# Mutating a minibinder against a LysR family regulator

The starting design is a helical minibinder of 86 residues, and its target is a LysR family transcriptional regulator from Pseudomonadota, possibly a single domain of it. All structures and binding effects here are computed predictions, not measurements.

Target sequence: MDASAPLTAVVAFVHVAEHASFTRAADALGVSTSALSQSVRALEARMGVRLLQRTTRRVGLTEHGARFLLRVRGGLDQIDQAFAELDSARSVPA

Starting design: SSSDDERDARNRRKFDALERAAEEAGGPEFARIARPYIEELGDILRARGTLFELLTPLLRLELPTADQDPAAFERFARRALRILLP

The two are predicted to dock like this:
């Protein structure tokens, strides 16, 4: 599995989770609802776990999904911070 | 300032590299499809955007190209991630 494919599927999951809706997330992204749904389903299949609750009225997080969302958001923030620290070091004369 | 000029030069090089990466990944057709997303990536770089913000246009490019040429997207995205990260 290429590293890029899991990352974009994770981003799709975060957008859906934060909007609590495939329709609203797809509208915000300017993409089809079916394509967005397929991306998240592919992620769940690759990981072997459900991240989203499949009800007819609502999109919610499973317990795995809630923990995964927190880890992903935290991890992305830590990566951003790590690169910001290196960028500051490059700006300082040796 | 010279620091801002250097950063602007780096961002221009990243933008040019992204355009080159798109053409090499899937030829002129893929590059044309990717161009508005590459422009968004450039805007996000200039705004000092987050990794999540940079990954979002990549997702938006992936979804319409998944049925047409998913291999071109994968080739492009791999190079794009290397270009976008410090």
């Amino acid at each position: 599995m290429d590293a890029s494919a899991p990352l974009t599927a994770v981003v799709a999951f975060v957008h859906v989770a934060e909007h609590a809706s495939f329709t609203r997330a797809a509208d915000a992204l300017g993409v089809s609802t079916s394509a967005l749904s397929q991306s998240v389903r592919a992620l769940e299949a690759r990981m072997g776990v459900r991240l989203l609750q499949r009800t007819t009225r609502r999109v919610g997080l499973t317990e795995h999904g809630a923990r995964f969302l927190l880890r992903v958001r935290g991890g992305l923030d830590q990566i951003d911070q790590a690169f910001a620290e290196l960028d500051s070091a490059r700006s300082v004369p040796a | 300032s010279s620091s801002d000029d250097e950063r602007d030069a780096r961002n221009r090089r990243k933008f040019d590299a992204l355009e080159r990466a798109a053409e090499e990944a899937g030829g002129p057709e893929f590059a044309r499809i990717a161009r508005p997303y590459i422009e968004e990536l450039g805007d996000i770089l200039r705004a000092r955007g987050t990794l999540f913000e940079l990954l979002t246009p990549l997702l938006r490019l992936e979804l319409p190209t998944a049925d047409q040429d998913p291999a071109a997207f994968e080739r492009f995205a791999r190079r794009a991630l290397r270009i976008l990260l410090p």

The binder rests mainly on its third helix. Its L51, F52, L55 and L59 cover a largely nonpolar patch that includes target V11, A12, V14, L76 and I79, while its L63 meets target V31, A35 and L36. Hydrogen bonds join binder T56 to target H15, binder E62 to target T8, binder R60 to the backbone of target L29, and the backbone of binder L51 to target D80.

Every mutation is in the binder and is made on the baseline, the best design so far.

## Design 1: F52R and L55I

How do F52R and L55I affect recognition of the target?

Prediction: Recognition is expected to suffer, so the starting design remains the baseline.

Binder F52 lies against target V11, V14, H15 and L76, whereas arginine leaves that patch for a salt bridge with target E18. Binder I55 keeps target V11 and adds L7 and T8, but the hydrogen bonds from binder T56 and R60 disappear. The new contacts apparently fail to repay the losses, though neither mutation can be blamed individually.

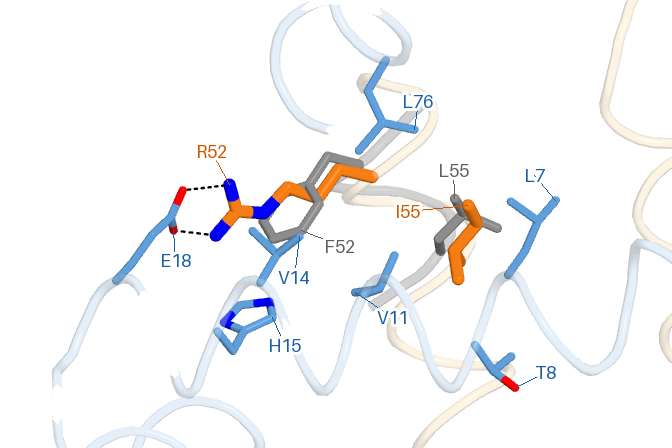
F52R and L55I near target V11, H15, E18 and L76, with old side chains gray, new ones orange and target residues blue. Dashes in these pictures mark polar contacts in a single prediction; a bond that most other predictions lack is treated as absent in the text.

## Design 2: R48S and R78L

What is the expected binding outcome of R48S with R78L?

Prediction: Probably diminished binding. Neither mutation is kept.

Both arginines only graze the target, R48 at target D87 and R78 at target D2 and S4. Serine makes no lasting contact, and leucine settles against target A3. Removing positive charge near acidic residues may matter, but such faint contacts leave the cause unclear.

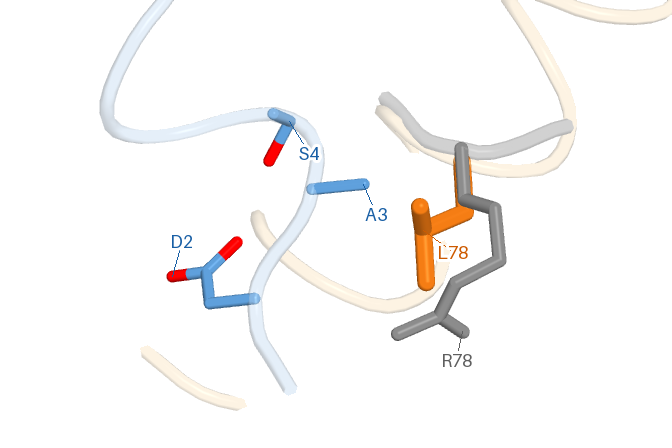
R78L beside target D2, A3 and S4.

## Design 3: P57V

Is the P57V variant a stronger binder than the baseline?

Prediction: Yes, it is modelled as stronger, and P57V joins the baseline.

Neither side chain holds a contact with the target, and binder R10 loses its salt bridge to target D87, so the contacts do not explain the gain. Proline lacks the amide hydrogen that helical hydrogen bonds need, and replacing it may steady the main binding helix.

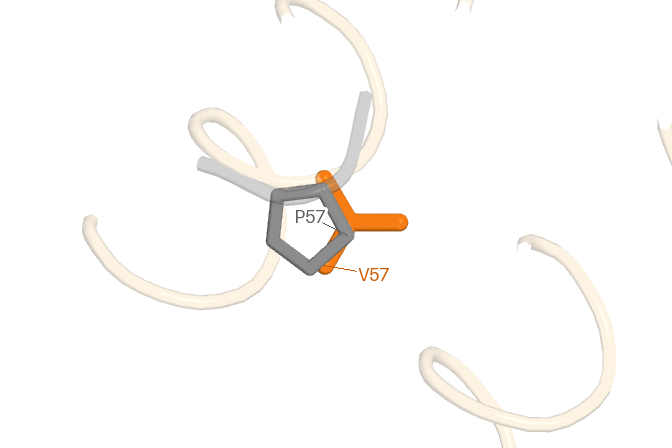
P57V, with no target residue near enough to draw.

## Design 4: F52V and L58S

Are F52V and L58S together harmful or helpful to the complex?

Prediction: Very harmful to computed binding. Both are discarded.

Valine retains only target L76 from the patch that phenylalanine covers, and binder L59 loses target V11. Binder position 58 just brushes target T8 as either leucine or serine. Both mutations remove nonpolar bulk from the third helix, and this design cannot separate their effects.

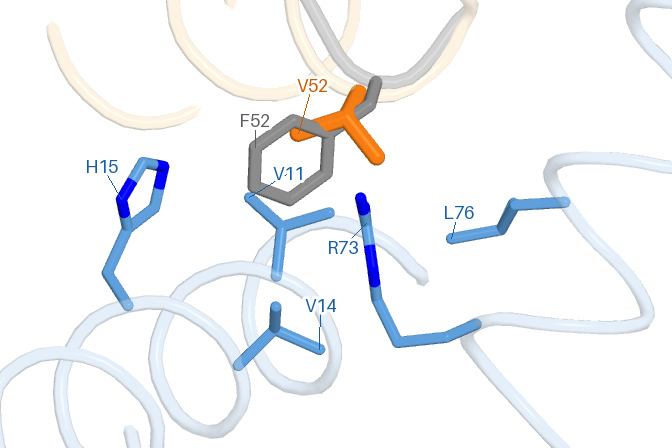
F52V with target V11, V14, H15, R73 and L76.

## Design 5: R7F and L58K

Is the variant with R7F and L58K a poorer binder than the baseline?

Prediction: Yes, it is predicted to be far poorer, and the baseline stands.

Beforehand, binder R7 has no stable contact and binder L58 only skims target T8. Afterwards, the binder cannot be placed reliably on the target, so there are no new contacts to interpret. One possibility is that either mutation disturbs the binder's own structure.

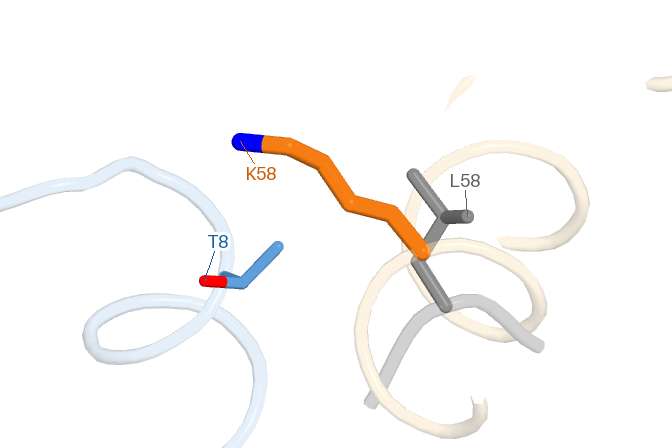
L58K beside target T8.

## Design 6: R60Y

What does R60Y do to recognition of the target?

Prediction: Modelled recognition suffers greatly, so arginine stays.

Tyrosine lies against target L29 and G30 but does not reproduce arginine's hydrogen bond to the L29 backbone. Binder L59 gains target L29, while binder L63 loses target L36. Arginine's long, flexible side chain suits donating a hydrogen bond to a backbone carbonyl, and packing alone seems a poor substitute.

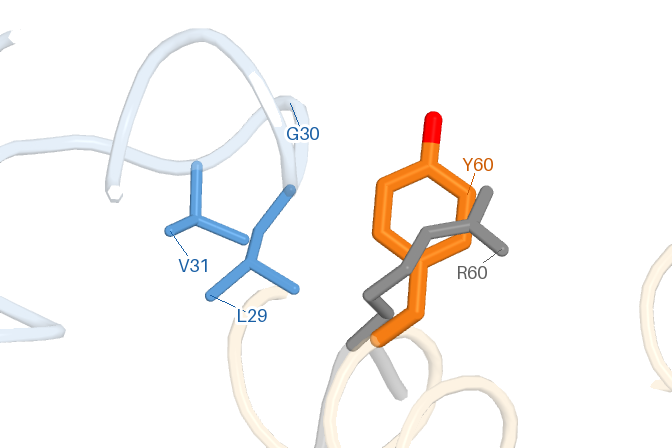
R60Y with target L29, G30 and V31.

## Design 7: F52D

What binding outcome should we expect from F52D?

Prediction: Probably much diminished binding. The baseline is unchanged.

Aspartate forms a salt bridge with target R73 but gives up the ring's packing against target V11, V14, H15 and L76. Binder R60 also stops resting on target L29. A short, charged side chain is costly to shield from water beside a nonpolar patch, which plausibly outweighs the salt bridge.

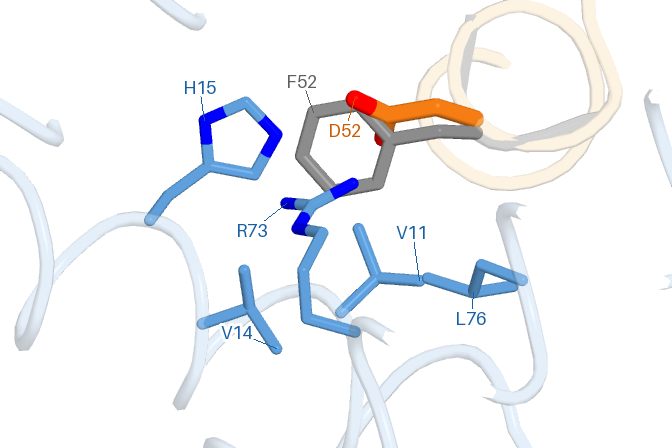
F52D among target V11, V14, H15, R73 and L76.

## Design 8: F52Q

Does F52Q make a stronger binder than the baseline?

Prediction: No, the two are computed to be about equivalent, and F52 is retained.

Glutamine keeps only the contact with target L76, yet little changes overall. The aromatic ring therefore appears dispensable, and lost packing alone cannot account for F52D. Being neutral and longer than aspartate, glutamine may be easier to accommodate here.

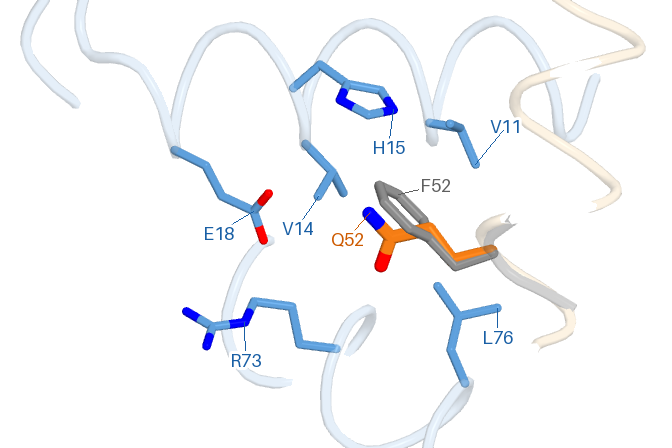
F52Q with target V11, V14, H15, E18, R73 and L76.

## Design 9: P86M

Does P86M harm or help the complex?

Prediction: Neither; the expected effect is roughly neutral, and the mutation is not kept.

The binder's terminal proline leans on target F83, whereas methionine finds no lasting partner. Chain ends are often mobile, so this contact may contribute little.

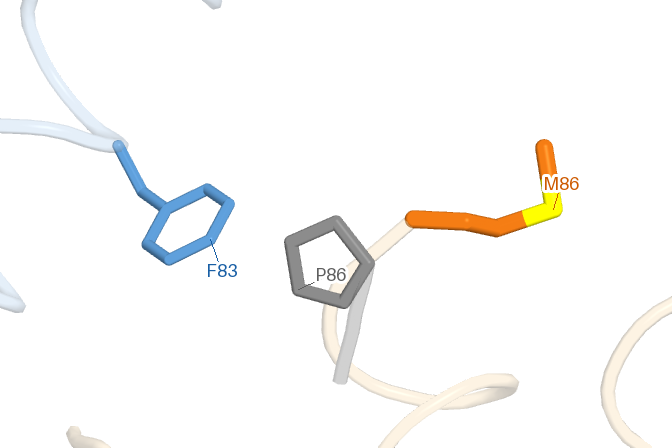
P86M near target F83.

## Design 10: A21V and P64K

Do A21V and P64K make a poorer binder than the baseline?

Prediction: No, a better binder is predicted. Both join P57V in the baseline.

Neither position steadily touches the target before or after, so the contacts offer no explanation. Replacing another proline may regularise the third helix, or valine may improve the first helix's packing within the binder. The credit belongs to the pair, since neither is tested alone.

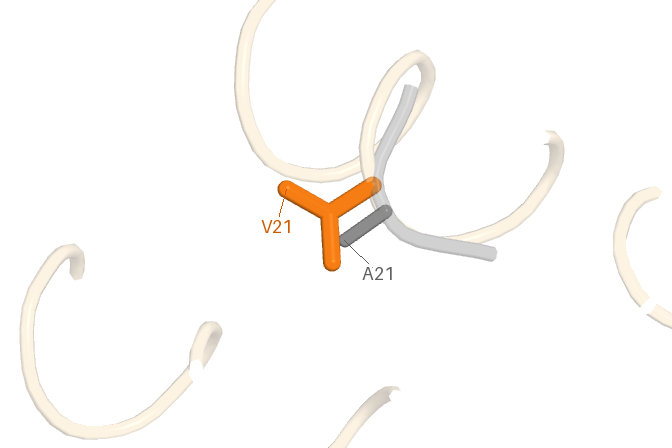
A21V, with no target residue close enough to show.

## Design 11: E62M and L63I

How well does the binder recognise the target with E62M and L63I?

Prediction: Recognition is predicted to suffer, and both mutations are dropped.

Methionine touches target T8 but loses glutamate's hydrogen bond to it. Isoleucine, which branches nearer the backbone than leucine, keeps target V31 and A35 but no longer reaches L36. Either loss could be responsible.

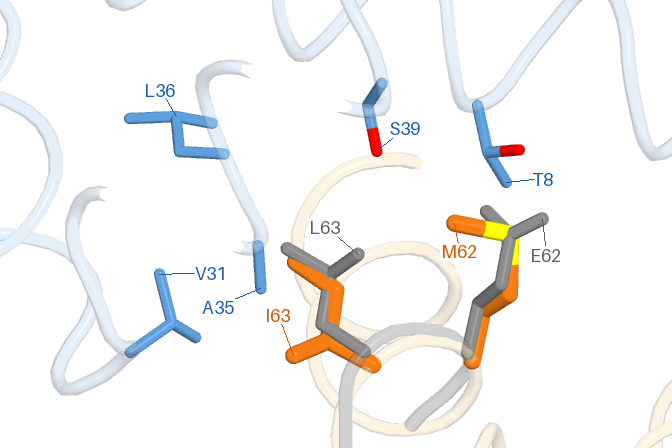
E62M and L63I with target T8, V31, A35, L36 and S39.

## Design 12: F52P and E74K

What is the likely effect of F52P with E74K on binding?

Prediction: Probably diminished binding, so the baseline holds.

Proline keeps target L76 but loses V11, V14, H15 and R73. Lysine removes a like-charge pairing with target D2, though it hardly reaches that residue or target S4. Since F52Q tolerates a similar loss of packing, proline's backbone constraints or the lysine could be the cause.

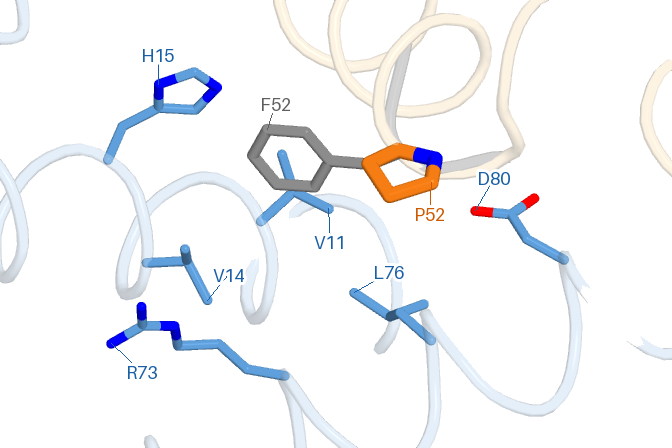
F52P with target V11, V14, H15, R73, L76 and D80.

## Design 13: E62L

Does the E62L variant bind more strongly than the baseline?

Prediction: No, it is modelled as weaker, and glutamate stays.

Leucine's side chain cannot hydrogen-bond to target T8 and scarcely touches it. This single mutation suggests that the polar contact is useful, which also fits the design containing E62M.

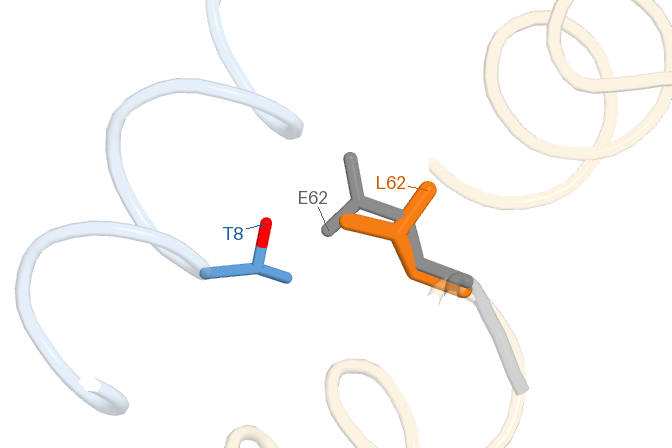
E62L beside target T8.

## Design 14: L58Q

Is L58Q harmful or helpful to the complex?

Prediction: Very harmful to predicted binding. Leucine is retained.

Both side chains merely brush target T8, yet the binder shifts on the target. Leucine may support the binder's own packing and so hold the third helix in place. That would fit the large setbacks in the designs containing L58S and L58K, and here no second mutation clouds the result.

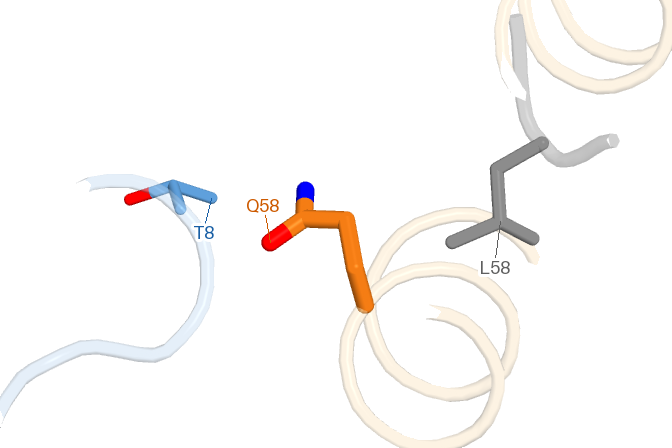
L58Q near target T8, with the old binder overlaid on the new pose.

## Design 15: R78D

Is the R78D variant a poorer binder than the baseline?

Prediction: No, it is expected to be roughly equivalent, and the baseline is kept.

In this baseline, binder R78 has no persistent target contact, and aspartate only grazes target S4. Binder R10 regains its salt bridge with target D87 without evident benefit. Tolerance of this reversal suggests that lost charge at binder position 78 does not by itself explain Design 2.

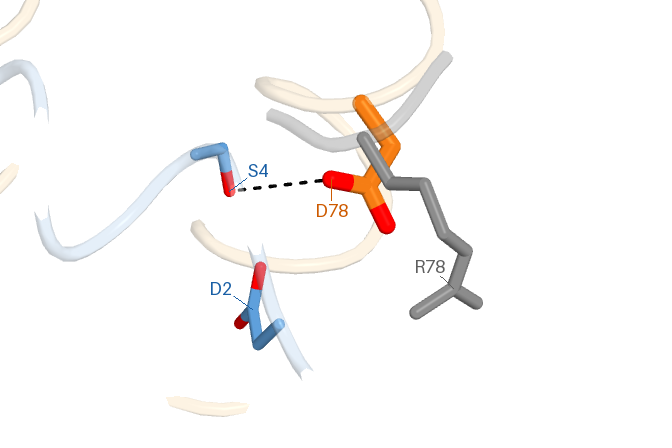
R78D near target D2 and S4.

## Design 16: T50G and P86I

What effect do T50G and P86I have on recognition of the target?

Prediction: Computed recognition looks essentially the same. Neither is carried forward.

Glycine gives up most of threonine's contact with target D80, and isoleucine loses proline's contact with target F83, while binder S3 picks up target S91. These loop side chains seem to matter little, although offsetting effects are possible.

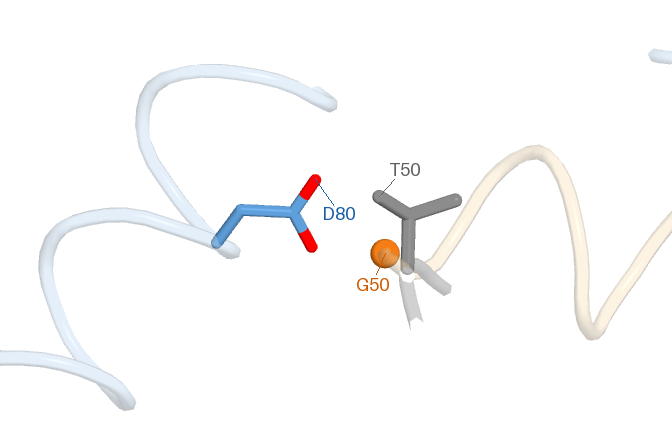
T50G beside target D80.

## The design with A21V, P57V and P64K

Design 10 is the overall best. It is predicted to bind far better than the start, and its interface is modelled with confidence. None of its mutations makes a steady target contact, so the gain plausibly comes from the binder's own structure.

Final sequence: SSSDDERDARNRRKFDALERVAEEAGGPEFARIARPYIEELGDILRARGTLFELLTVLLRLELKTADQDPAAFERFARRALRILLP

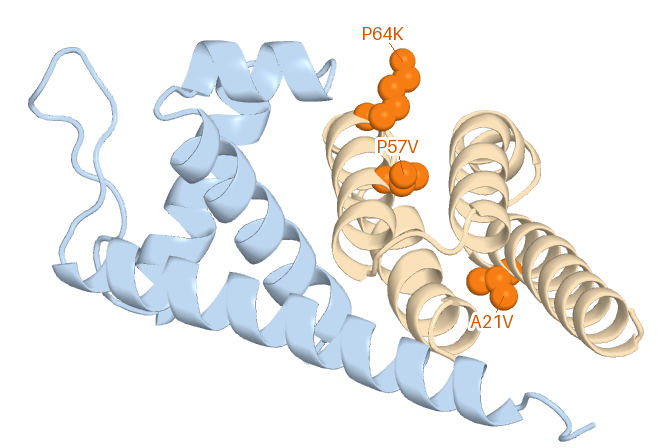
The whole final complex, with the target pale blue, the binder pale orange and side chains that differ from the start as orange spheres.

## What this target wants from a binder

The predictions favor a helix that presents nonpolar side chains flanked by hydrogen bonds. Binder L51, F52, L55 and L59 cover the patch around target V11 and L76, and binder L63 reaches target V31, A35 and L36, though none of these leucines is tested alone. Binder position 52 accepts phenylalanine or neutral glutamine, but fares badly with aspartate.

Arginine is favored at binder position 60, for the backbone of target L29, and glutamate at binder position 62, for target T8. Binder position 58 favors leucine despite its slight target contact. Valine is preferred to proline at binder position 57, and A21V with P64K adds a further predicted gain, while the binder's last residue tolerates change.

The predictions argue against polar residues at binder position 58, against trading the hydrogen bonds of binder R60 or E62 for nonpolar contact, and against assuming that a new salt bridge will pay for a charge beside the nonpolar patch.